Client: How does a binder cover a surface where greasy side chains lie among acidic ones, without burying a charge that would rather stay in water? That is the problem with this site on the phage tail assembly chaperone family protein, TAC, from Moraxella boevrei.

The target sequence, possibly a single domain, is MNLKDKILALAVANTVVAVASDNVPEGIFVKKLSIGEREIYAKKIDKAMKKSKDNAMNALAFCLVACDEHGEPIFSEDDIDDVNKLPSDLVLDVLDTFNQINGFSQKSQKAVDTAEKN

My starting nanobody is QVQLQESGGGLVQAGGSLRLSCAASGSTVSDNPTTWYRQAPGKQREWVATMKSSGSPFYASSVEGRFTLSRDNAKNTVYLQMNSLKPEDTAVYYCNLQKDYSEYWGQGTQVTVSS

In silico complex, binder last:
Amino acid sequence: MNLKDKILALAVANTVVAVASDNVPEGIFVKKLSIGEREIYAKKIDKAMKKSKDNAMNALAFCLVACDEHGEPIFSEDDIDDVNKLPSDLVLDVLDTFNQINGFSQKSQKAVDTAEKN
Amino acid sequence: QVQLQESGGGLVQAGGSLRLSCAASGSTVSDNPTTWYRQAPGKQREWVATMKSSGSPFYASSVEGRFTLSRDNAKNTVYLQMNSLKPEDTAVYYCNLQKDYSEYWGQGTQVTVSS
Repeated sequence: MNLKDKILALAVANTVVAVASDNVPEGIFVKKLSIGEREIYAKKIDKAMKKSKDNAMNALAFCLVACDEHGEPIFSEDDIDDVNKLPSDLVLDVLDTFNQINGFSQKSQKAVDTAEKN
Repeated sequence: QVQLQESGGGLVQAGGSLRLSCAASGSTVSDNPTTWYRQAPGKQREWVATMKSSGSPFYASSVEGRFTLSRDNAKNTVYLQMNSLKPEDTAVYYCNLQKDYSEYWGQGTQVTVSS
């Protein structure tokens, strides 16, 4: 098997990662994103940030990333208002797990909170 | 440096049992979640079970009731007890430990269930 085929074989895994926090009910997972999926996610987040309405930013991200053990979405973007009513530690622990496994900087989540107050 | 070593795989007849071990070094299983995945040839890698750092386990629907996670903190080892094995359980089983921004993987152990 040549190098190209070895590299492309890494695309066959559709790995979900269980969110193992005690604040999160069992059955919620996040996915490792392909580079293409990462770009789609980033565009949706960027679009929401440019509207200058941050109240739903965490809820939107949660709707985009929370999935079941098969990688199927649990929520849609239509659920943002309902997700905004969930406990913050539940939502944030799911997002922190997602950001950690996909290499989004925890600094971007933490730095937003810290930079706005300092 | 975190390292994981799986063991306990093998060939077993359907209905049989195996116990897999995941021995960790460079990090602790008591402080970090550990997860078992499996991958059969030509299939996607499948989540099997997770041990939360609290010690609370949970399982994929396909194995719940047949598989049991446990851990021995003194040996820094997580165990997967697999009972009532089916040919569909045939796969390479991988141990995973998540610490900070990094995942650590073992090399995998083969489980083969013959009918």

Consultant: The structures and binding effects here are computed, not measured, and may be mistaken. Numbering runs sequentially along each chain, without an antibody scheme, and all edits are to the binder. Initially, its framework Tyr37 and Trp47 and its CDR2 Thr50 and Phe58 cover the target's strand region, around Val16, Ala18 and Phe29. CDR1 Pro33 rests on target Ala20, and CDR3 reaches target Gln100 and Lys32. Each round is compared with the incumbent, the best design so far.

Client: What does p.Ser54Val + p.Phe58Thr do?

Consultant: Predicted binding is reduced. Both sit in CDR2, where Ser54 grazes target Asp22 and Phe58 lies against target Ala18 and Glu26. Threonine offers much less surface than the ring, which may matter, but the variant has no reliable placement from which to read new contacts.

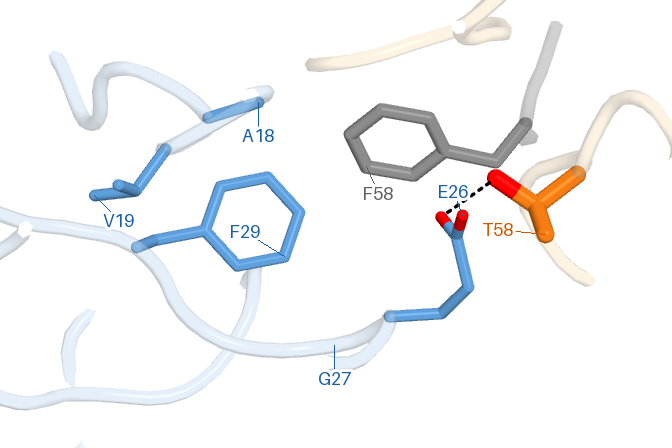
Binder p.Phe58Thr near target Ala18, Glu26 and Phe29, with the old side chain gray, the new one orange and target residues blue. These views use one predicted model apiece and draw its polar contacts as dashes; the discussion ignores those that don't recur across predictions.

Client: And p.Ser54Lys + p.Gln98Leu?

Consultant: The modelled interaction gets weaker. Ser54 and CDR3's Gln98 only brush target Asp22 and Val17, respectively. Lysine beside an acid and leucine beside a valine sound compatible, yet no dependable complex emerges, and those faint contacts don't explain the loss.

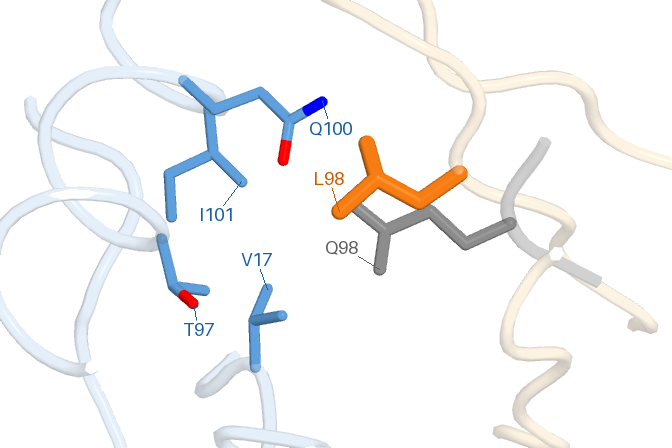
Binder p.Gln98Leu near target Val17, Thr97 and Ile101.

Client: What about p.Phe58Tyr + p.Asp100Thr?

Consultant: Predicted affinity decreases sharply. Tyrosine adds a hydroxyl to the ring lying on target Ala18 and Glu26, while threonine removes a CDR3 charge that just reaches target Gln100. The hydroxyl might lack a partner, but with the binding geometry uncertain, either edit could be responsible.

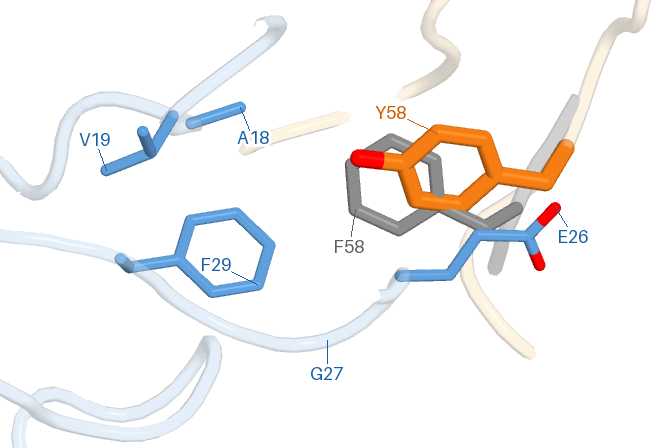
Binder p.Phe58Tyr near target Ala18, Glu26 and Phe29.

Client: How does p.Phe58Arg + p.Glu103Gln fare?

Consultant: Predicted binding is greatly reduced. Arginine replaces the aromatic ring with a flexible cation, and neutral glutamine cannot keep the salt bridge from CDR3's Glu103 to target Lys32. No convincing arrangement shows arginine pairing with target Glu26 in return.

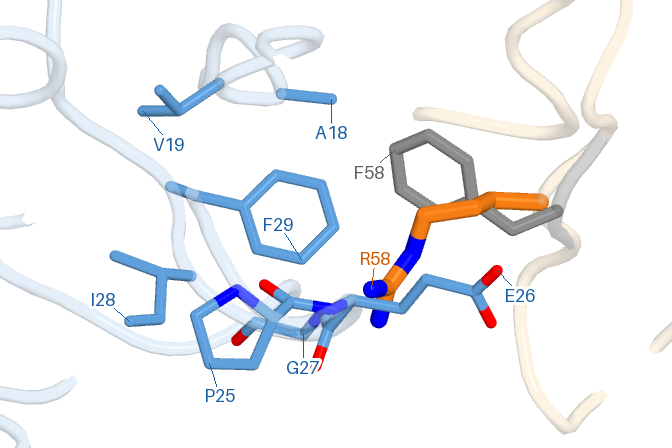
Binder p.Phe58Arg, overlaid on the incumbent's pose, near target Ala18, Glu26 and Phe29.

Client: Suppose we take p.Thr28Asp + p.Lys52Gly + p.Glu103Arg.

Consultant: The modelled interaction becomes much weaker, and its geometry is unresolved. CDR1's Thr28 has no lasting contact to lose, but CDR2's Lys52 skims the target loop, including Asp22 and Glu26. Glycine removes that complementary charge, while Arg103 would put a positive charge near target Lys32. Either could plausibly hurt.

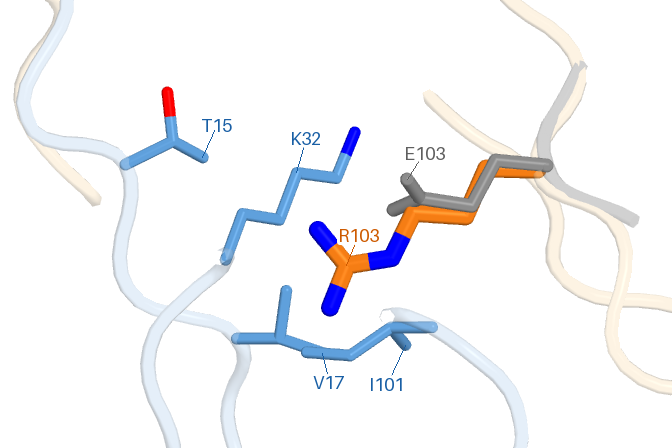
Binder p.Glu103Arg, overlaid on the incumbent's pose, near target Val17, Lys32 and Ile101.

Client: What comes of p.Phe58Leu + p.Tyr101Ser?

Consultant: A large decrease in predicted affinity. The binder gives up the rings that meet target Ala18 and Glu26 from CDR2 and target Gln100 from CDR3. Leucine remains greasy but isn't flat, and serine is far shorter than tyrosine. Lost packing is a reasonable guess, since the variant cannot be placed with confidence.

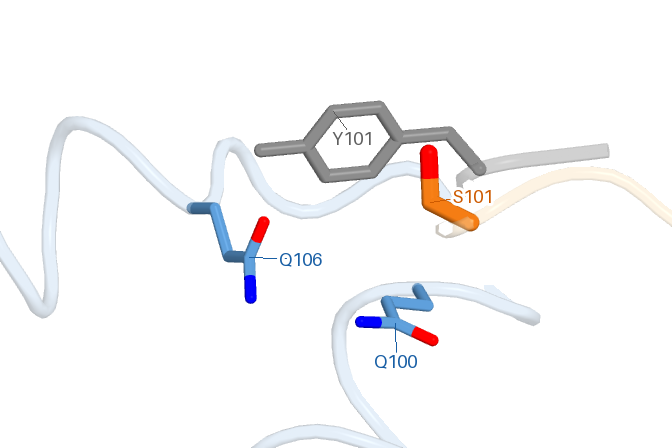
Binder p.Tyr101Ser, overlaid on the incumbent's pose, near target Gln100 and Gln106.

Client: And p.Thr50Ser + p.Phe58Trp?

Consultant: Predicted binding is improved, so this becomes the incumbent. Tryptophan keeps the contacts with target Ala18 and Glu26 and extends to Gly27 and Phe29. Ser50 touches Ala18 more lightly than threonine does, perhaps making room for the larger ring, though the edits aren't separated.

Elsewhere, binder Tyr37 and Gln98 gain hydrogen bonds to the target backbone at Ala18 and Ala20, respectively, and Ser53 gains one to target Asp22. Tyr37 leaves target Thr15, and framework Ser61 loses its bonds to target Glu69.

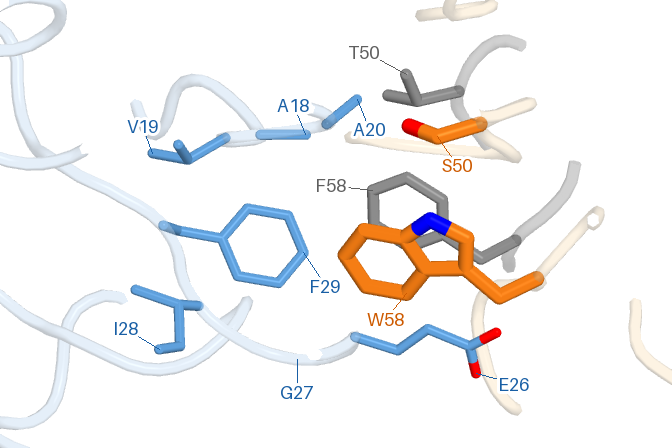
Binder p.Thr50Ser + p.Phe58Trp near target Ala18, Glu26, Gly27 and Phe29.

Client: From there, what about p.Ser53Ala + p.Pro57Thr + p.Asp100Asn?

Consultant: Predicted affinity increases, and all three edits carry forward. In CDR2, Ala53 gives up serine's hydrogen bond to target Asp22, and Thr57 brushes target Glu26 just as proline does. Position 100 loses a backbone hydrogen bond to target Lys110, and Trp58 slips off target Ala18. These contacts don't explain the gain.

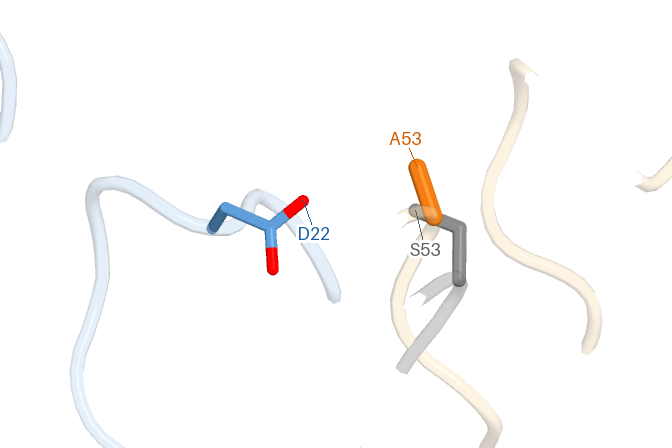
Binder p.Ser53Ala beside target Asp22.

Client: What happens with p.Ser50Thr + p.Ala53Ser + p.Trp58Phe?

Consultant: The modelled interaction gets far weaker. Phenylalanine keeps target Glu26 but loses Gly27 and Phe29, while position 50 still only grazes target Ala18 and Ala20. Ser53 regains its bond to target Asp22, yet binder Lys52 and Ser54 lose contacts with that acid, and Ser56 loses its bond to Glu26. Restoring one hydrogen bond apparently can't offset a looser fit across CDR2.

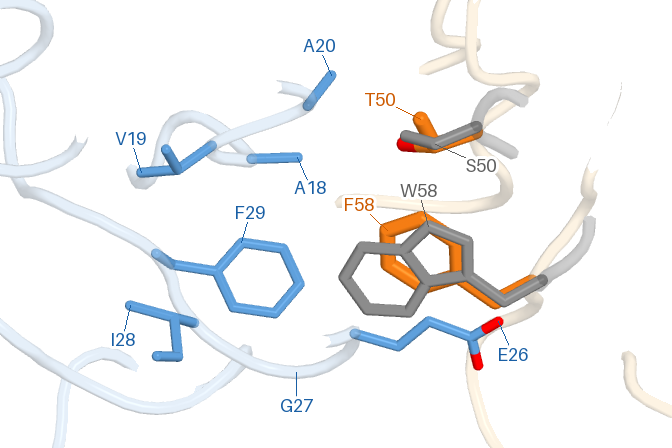
Binder p.Ser50Thr + p.Trp58Phe near target Ala18, Glu26, Gly27 and Phe29.

Client: And p.Trp58Phe + p.Ser102Thr + p.Glu103Arg?

Consultant: Predicted binding drops steeply, with no trustworthy complex. Besides shrinking the CDR2 ring, this adds a methyl to CDR3's Ser102, which hydrogen-bonds to target Gln100. In this incumbent Glu103 lies against target Val17 and Ile101, nonpolar neighbours that may accommodate a bulky arginine poorly.

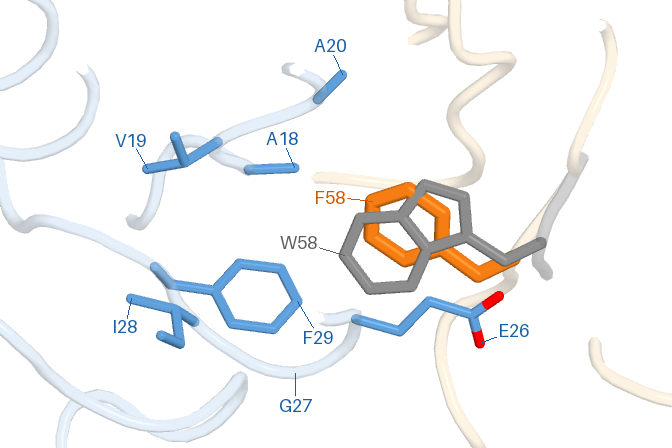
Binder p.Trp58Phe near target Glu26, Gly27 and Phe29.

Client: How about p.Ser54Phe + p.Ser56Ile + p.Trp58Tyr?

Consultant: Here predicted affinity decreases markedly. These CDR2 serines hydrogen-bond to target Asp22 and Glu26, and hydrocarbon side chains cannot replace their hydroxyls. Tyrosine also covers less area than tryptophan. Covering acids with greasy groups is probably costly, although the new contacts remain undetermined.

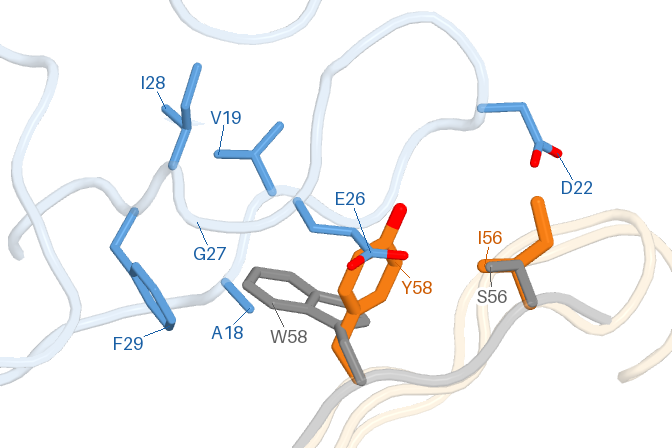
Binder p.Ser56Ile + p.Trp58Tyr, overlaid on the incumbent's pose, near target Asp22, Glu26 and Phe29.

Client: What does p.Pro33Trp + p.Glu103His give?

Consultant: A much weaker modelled interaction, without a credible pose. Compact Pro33 in CDR1 sits against target Ala20, where tryptophan may simply be too big. Histidine also brings a rigid ring to the spot where Glu103 meets target Val17 and Ile101, so the cause is ambiguous.

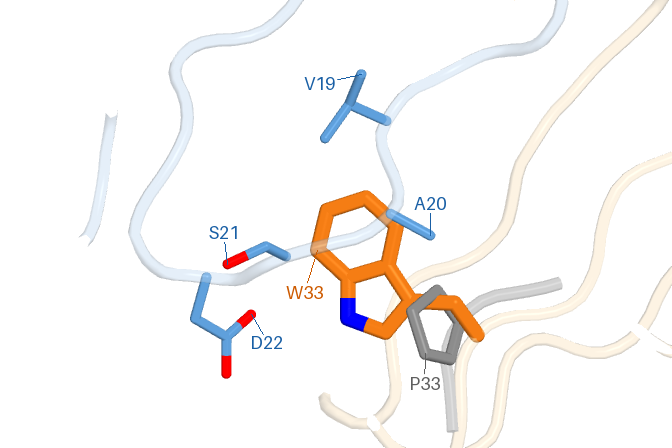
Binder p.Pro33Trp near target Ala20, Ser21 and Asp22.

Client: And p.Lys52Leu + p.Trp58Ser + p.Glu103Gln?

Consultant: Predicted binding is severely reduced. Lys52 lies along target Asp22 and hydrogen-bonds to the backbone of Val24, which leucine's side chain cannot do. Serine removes the ring covering target Glu26, Gly27 and Phe29. Glutamine roughly preserves the shape at 103, so I suspect the CDR2 edits, but no firm placement confirms that.

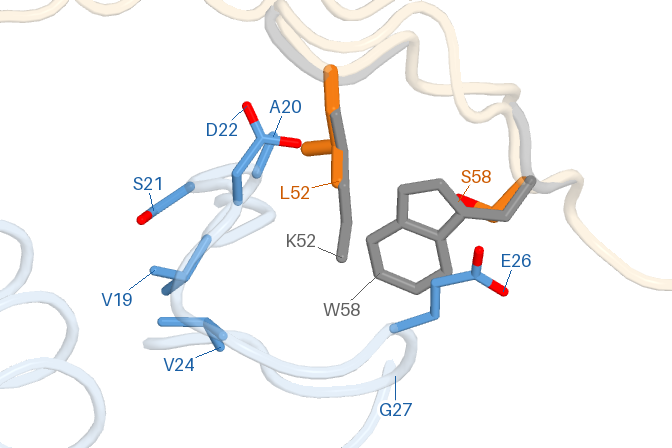
Binder p.Lys52Leu + p.Trp58Ser, overlaid on the incumbent's pose, near target Asp22, Val24 and Glu26.

Client: What about p.Gln98Asn + p.Glu103Gln?

Consultant: The modelled interaction gets stronger, making this the incumbent. Gln103 keeps the contact with target Val17 and Ile101, and a neutral amide is plausibly cheaper to bury there than a carboxylate. The shorter Asn98 loses the hydrogen bonds to the target backbone at Ala18 and Ala20 and only brushes Thr97. The gain belongs to the pair, but it suggests that Gln103's earlier losses came from the accompanying edits.

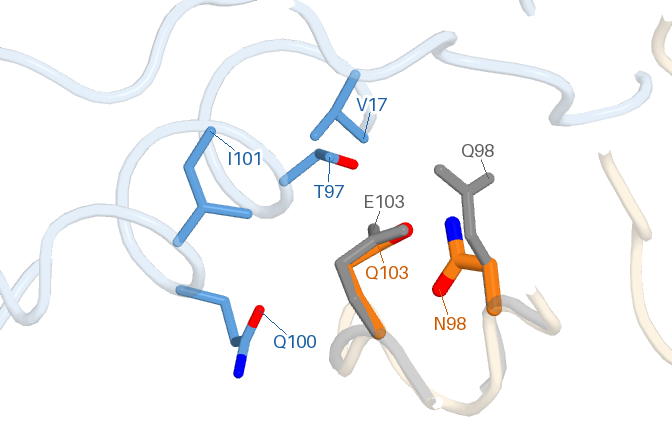
Binder p.Gln98Asn + p.Glu103Gln near target Val17, Thr97 and Ile101, with the old binder overlaid on the new pose.

Client: How does p.Ser56Glu + p.Tyr101Thr compare?

Consultant: Predicted affinity decreases. Where Ser56 lightly touches target Glu26, glutamate brings like charges together. Tyr101 now lies against Asp93 and Asp96 on the target helix and hydrogen-bonds to Asp93, whereas threonine retains only Asp96. Framework Gln44 also loses target Asn14. Repulsion and shorter reach may both contribute.

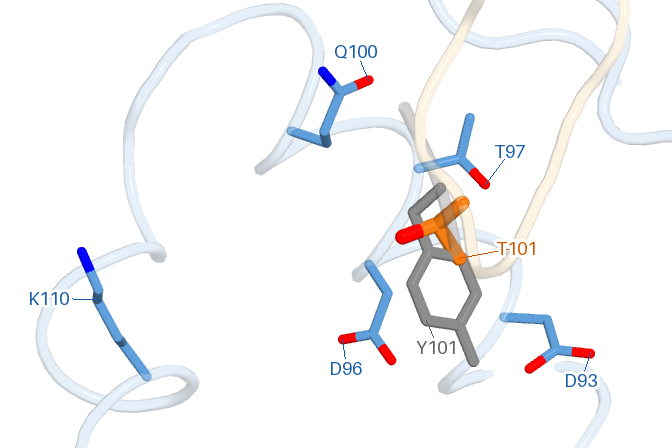
Binder p.Tyr101Thr near target Asp93, Asp96 and Gln100.

Client: And p.Ser50Arg + p.Thr57Arg + p.Tyr101Arg?

Consultant: Predicted binding is heavily reduced, and the complex is poorly defined. Positive charges might seem suited to target Glu26 near position 57 and Asp93 and Asp96 near 101. But Arg50 would have to fit where a small serine approaches target Ala18 and Ala20, and Tyr101's ring is gone. Crowding may outweigh any attraction.

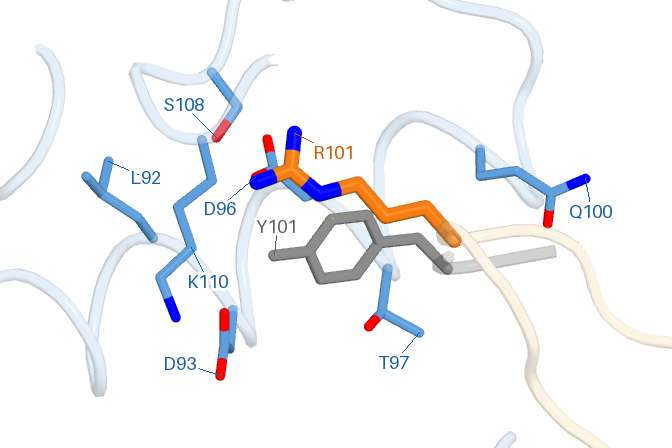
Binder p.Tyr101Arg, overlaid on the incumbent's pose, near target Asp93, Asp96 and Gln100.

Client: What follows from p.Asn100Asp + p.Ser102Ile?

Consultant: Predicted binding is essentially unchanged, and the incumbent stays. Asp100 loses asparagine's contact with target Val112, Ile102 meets target Gln100 more loosely than serine, and binder Gln44 leaves target Asn14. These contacts seem to count for little, unless opposing effects cancel.

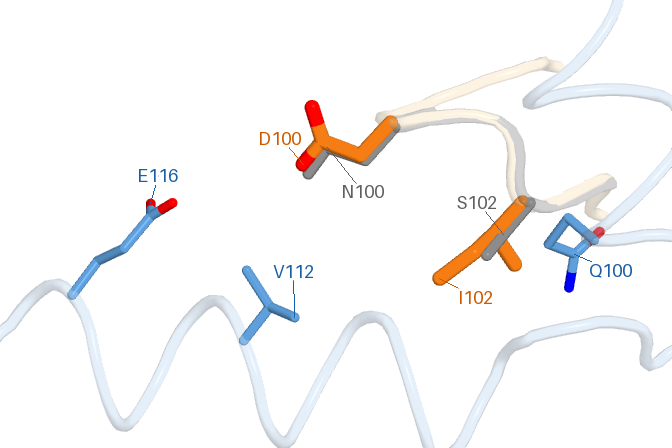
Binder p.Asn100Asp + p.Ser102Ile near target Gln100, Val112 and Glu116.

Client: And p.Lys52Asn + p.Trp58Asn + p.Tyr101Thr?

Consultant: The modelled interaction weakens greatly, leaving no dependable pose. Shorter polar residues replace the lysine reaching target Asp22 and Val24, the tryptophan on Glu26 and the tyrosine on Asp93 and Asp96. They can still form hydrogen bonds, but probably lack the reach and surface needed.

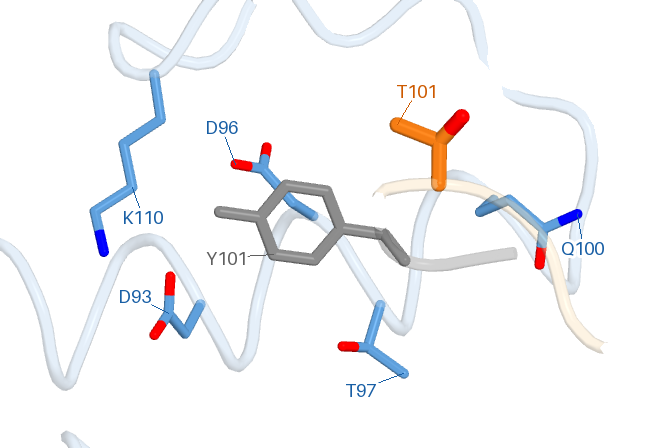
Binder p.Tyr101Thr, overlaid on the incumbent's pose, near target Asp93, Asp96 and Gln100.

Client: Which design is best overall?

Consultant: The one carrying p.Thr50Ser + p.Ser53Ala + p.Pro57Thr + p.Phe58Trp + p.Gln98Asn + p.Asp100Asn + p.Glu103Gln. Its predicted binding is greatly improved over the start, and its interface is confidently modelled.

Its sequence is QVQLQESGGGLVQAGGSLRLSCAASGSTVSDNPTTWYRQAPGKQREWVASMKASGSTWYASSVEGRFTLSRDNAKNTVYLQMNSLKPEDTAVYYCNLNKNYSQYWGQGTQVTVSS

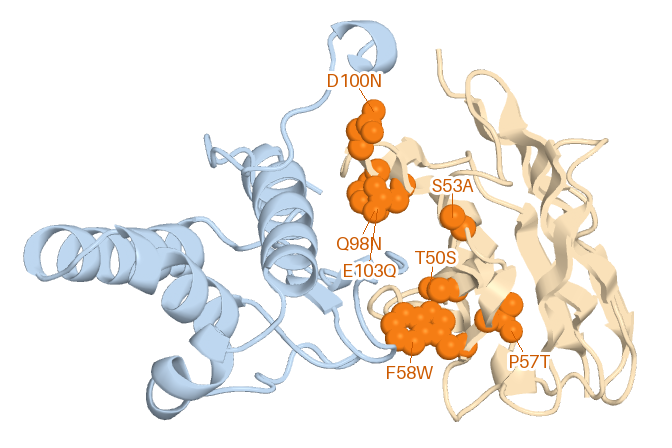
The whole final complex, with the target pale blue, the binder pale orange and side chains differing from the start as orange spheres.

Client: So what does this target want from a binder?

Consultant: The predictions favor a large aromatic at binder position 58, against target Glu26, with tryptophan alongside a small Ser50 faring best. They favor hydrogen-bond donors facing the acidic loop: Lys52 for target Asp22 and the Val24 backbone, and Ser54 for Asp22. In CDR3, they favor Tyr101 reaching the helix at target Asp93 and Asp96, and neutral Gln103, paired with Asn98, against target Val17 and Ile101. Compact Pro33 on target Ala20 completes the core, together with framework Tyr37 on Val17 and Ala18 and Trp47 on Phe29 and Glu69, though those framework residues are never varied.

They disfavor shrinking 52, 58 or 101, adding bulk at 33 or 50, putting greasy groups at 54 and 56, placing an acid beside target Glu26, and using arginine or histidine at 103. Every round combines edits, so these preferences are inferences from patterns. Extra hydrogen bonds and opposite charges appear to help only when the side chains also fit.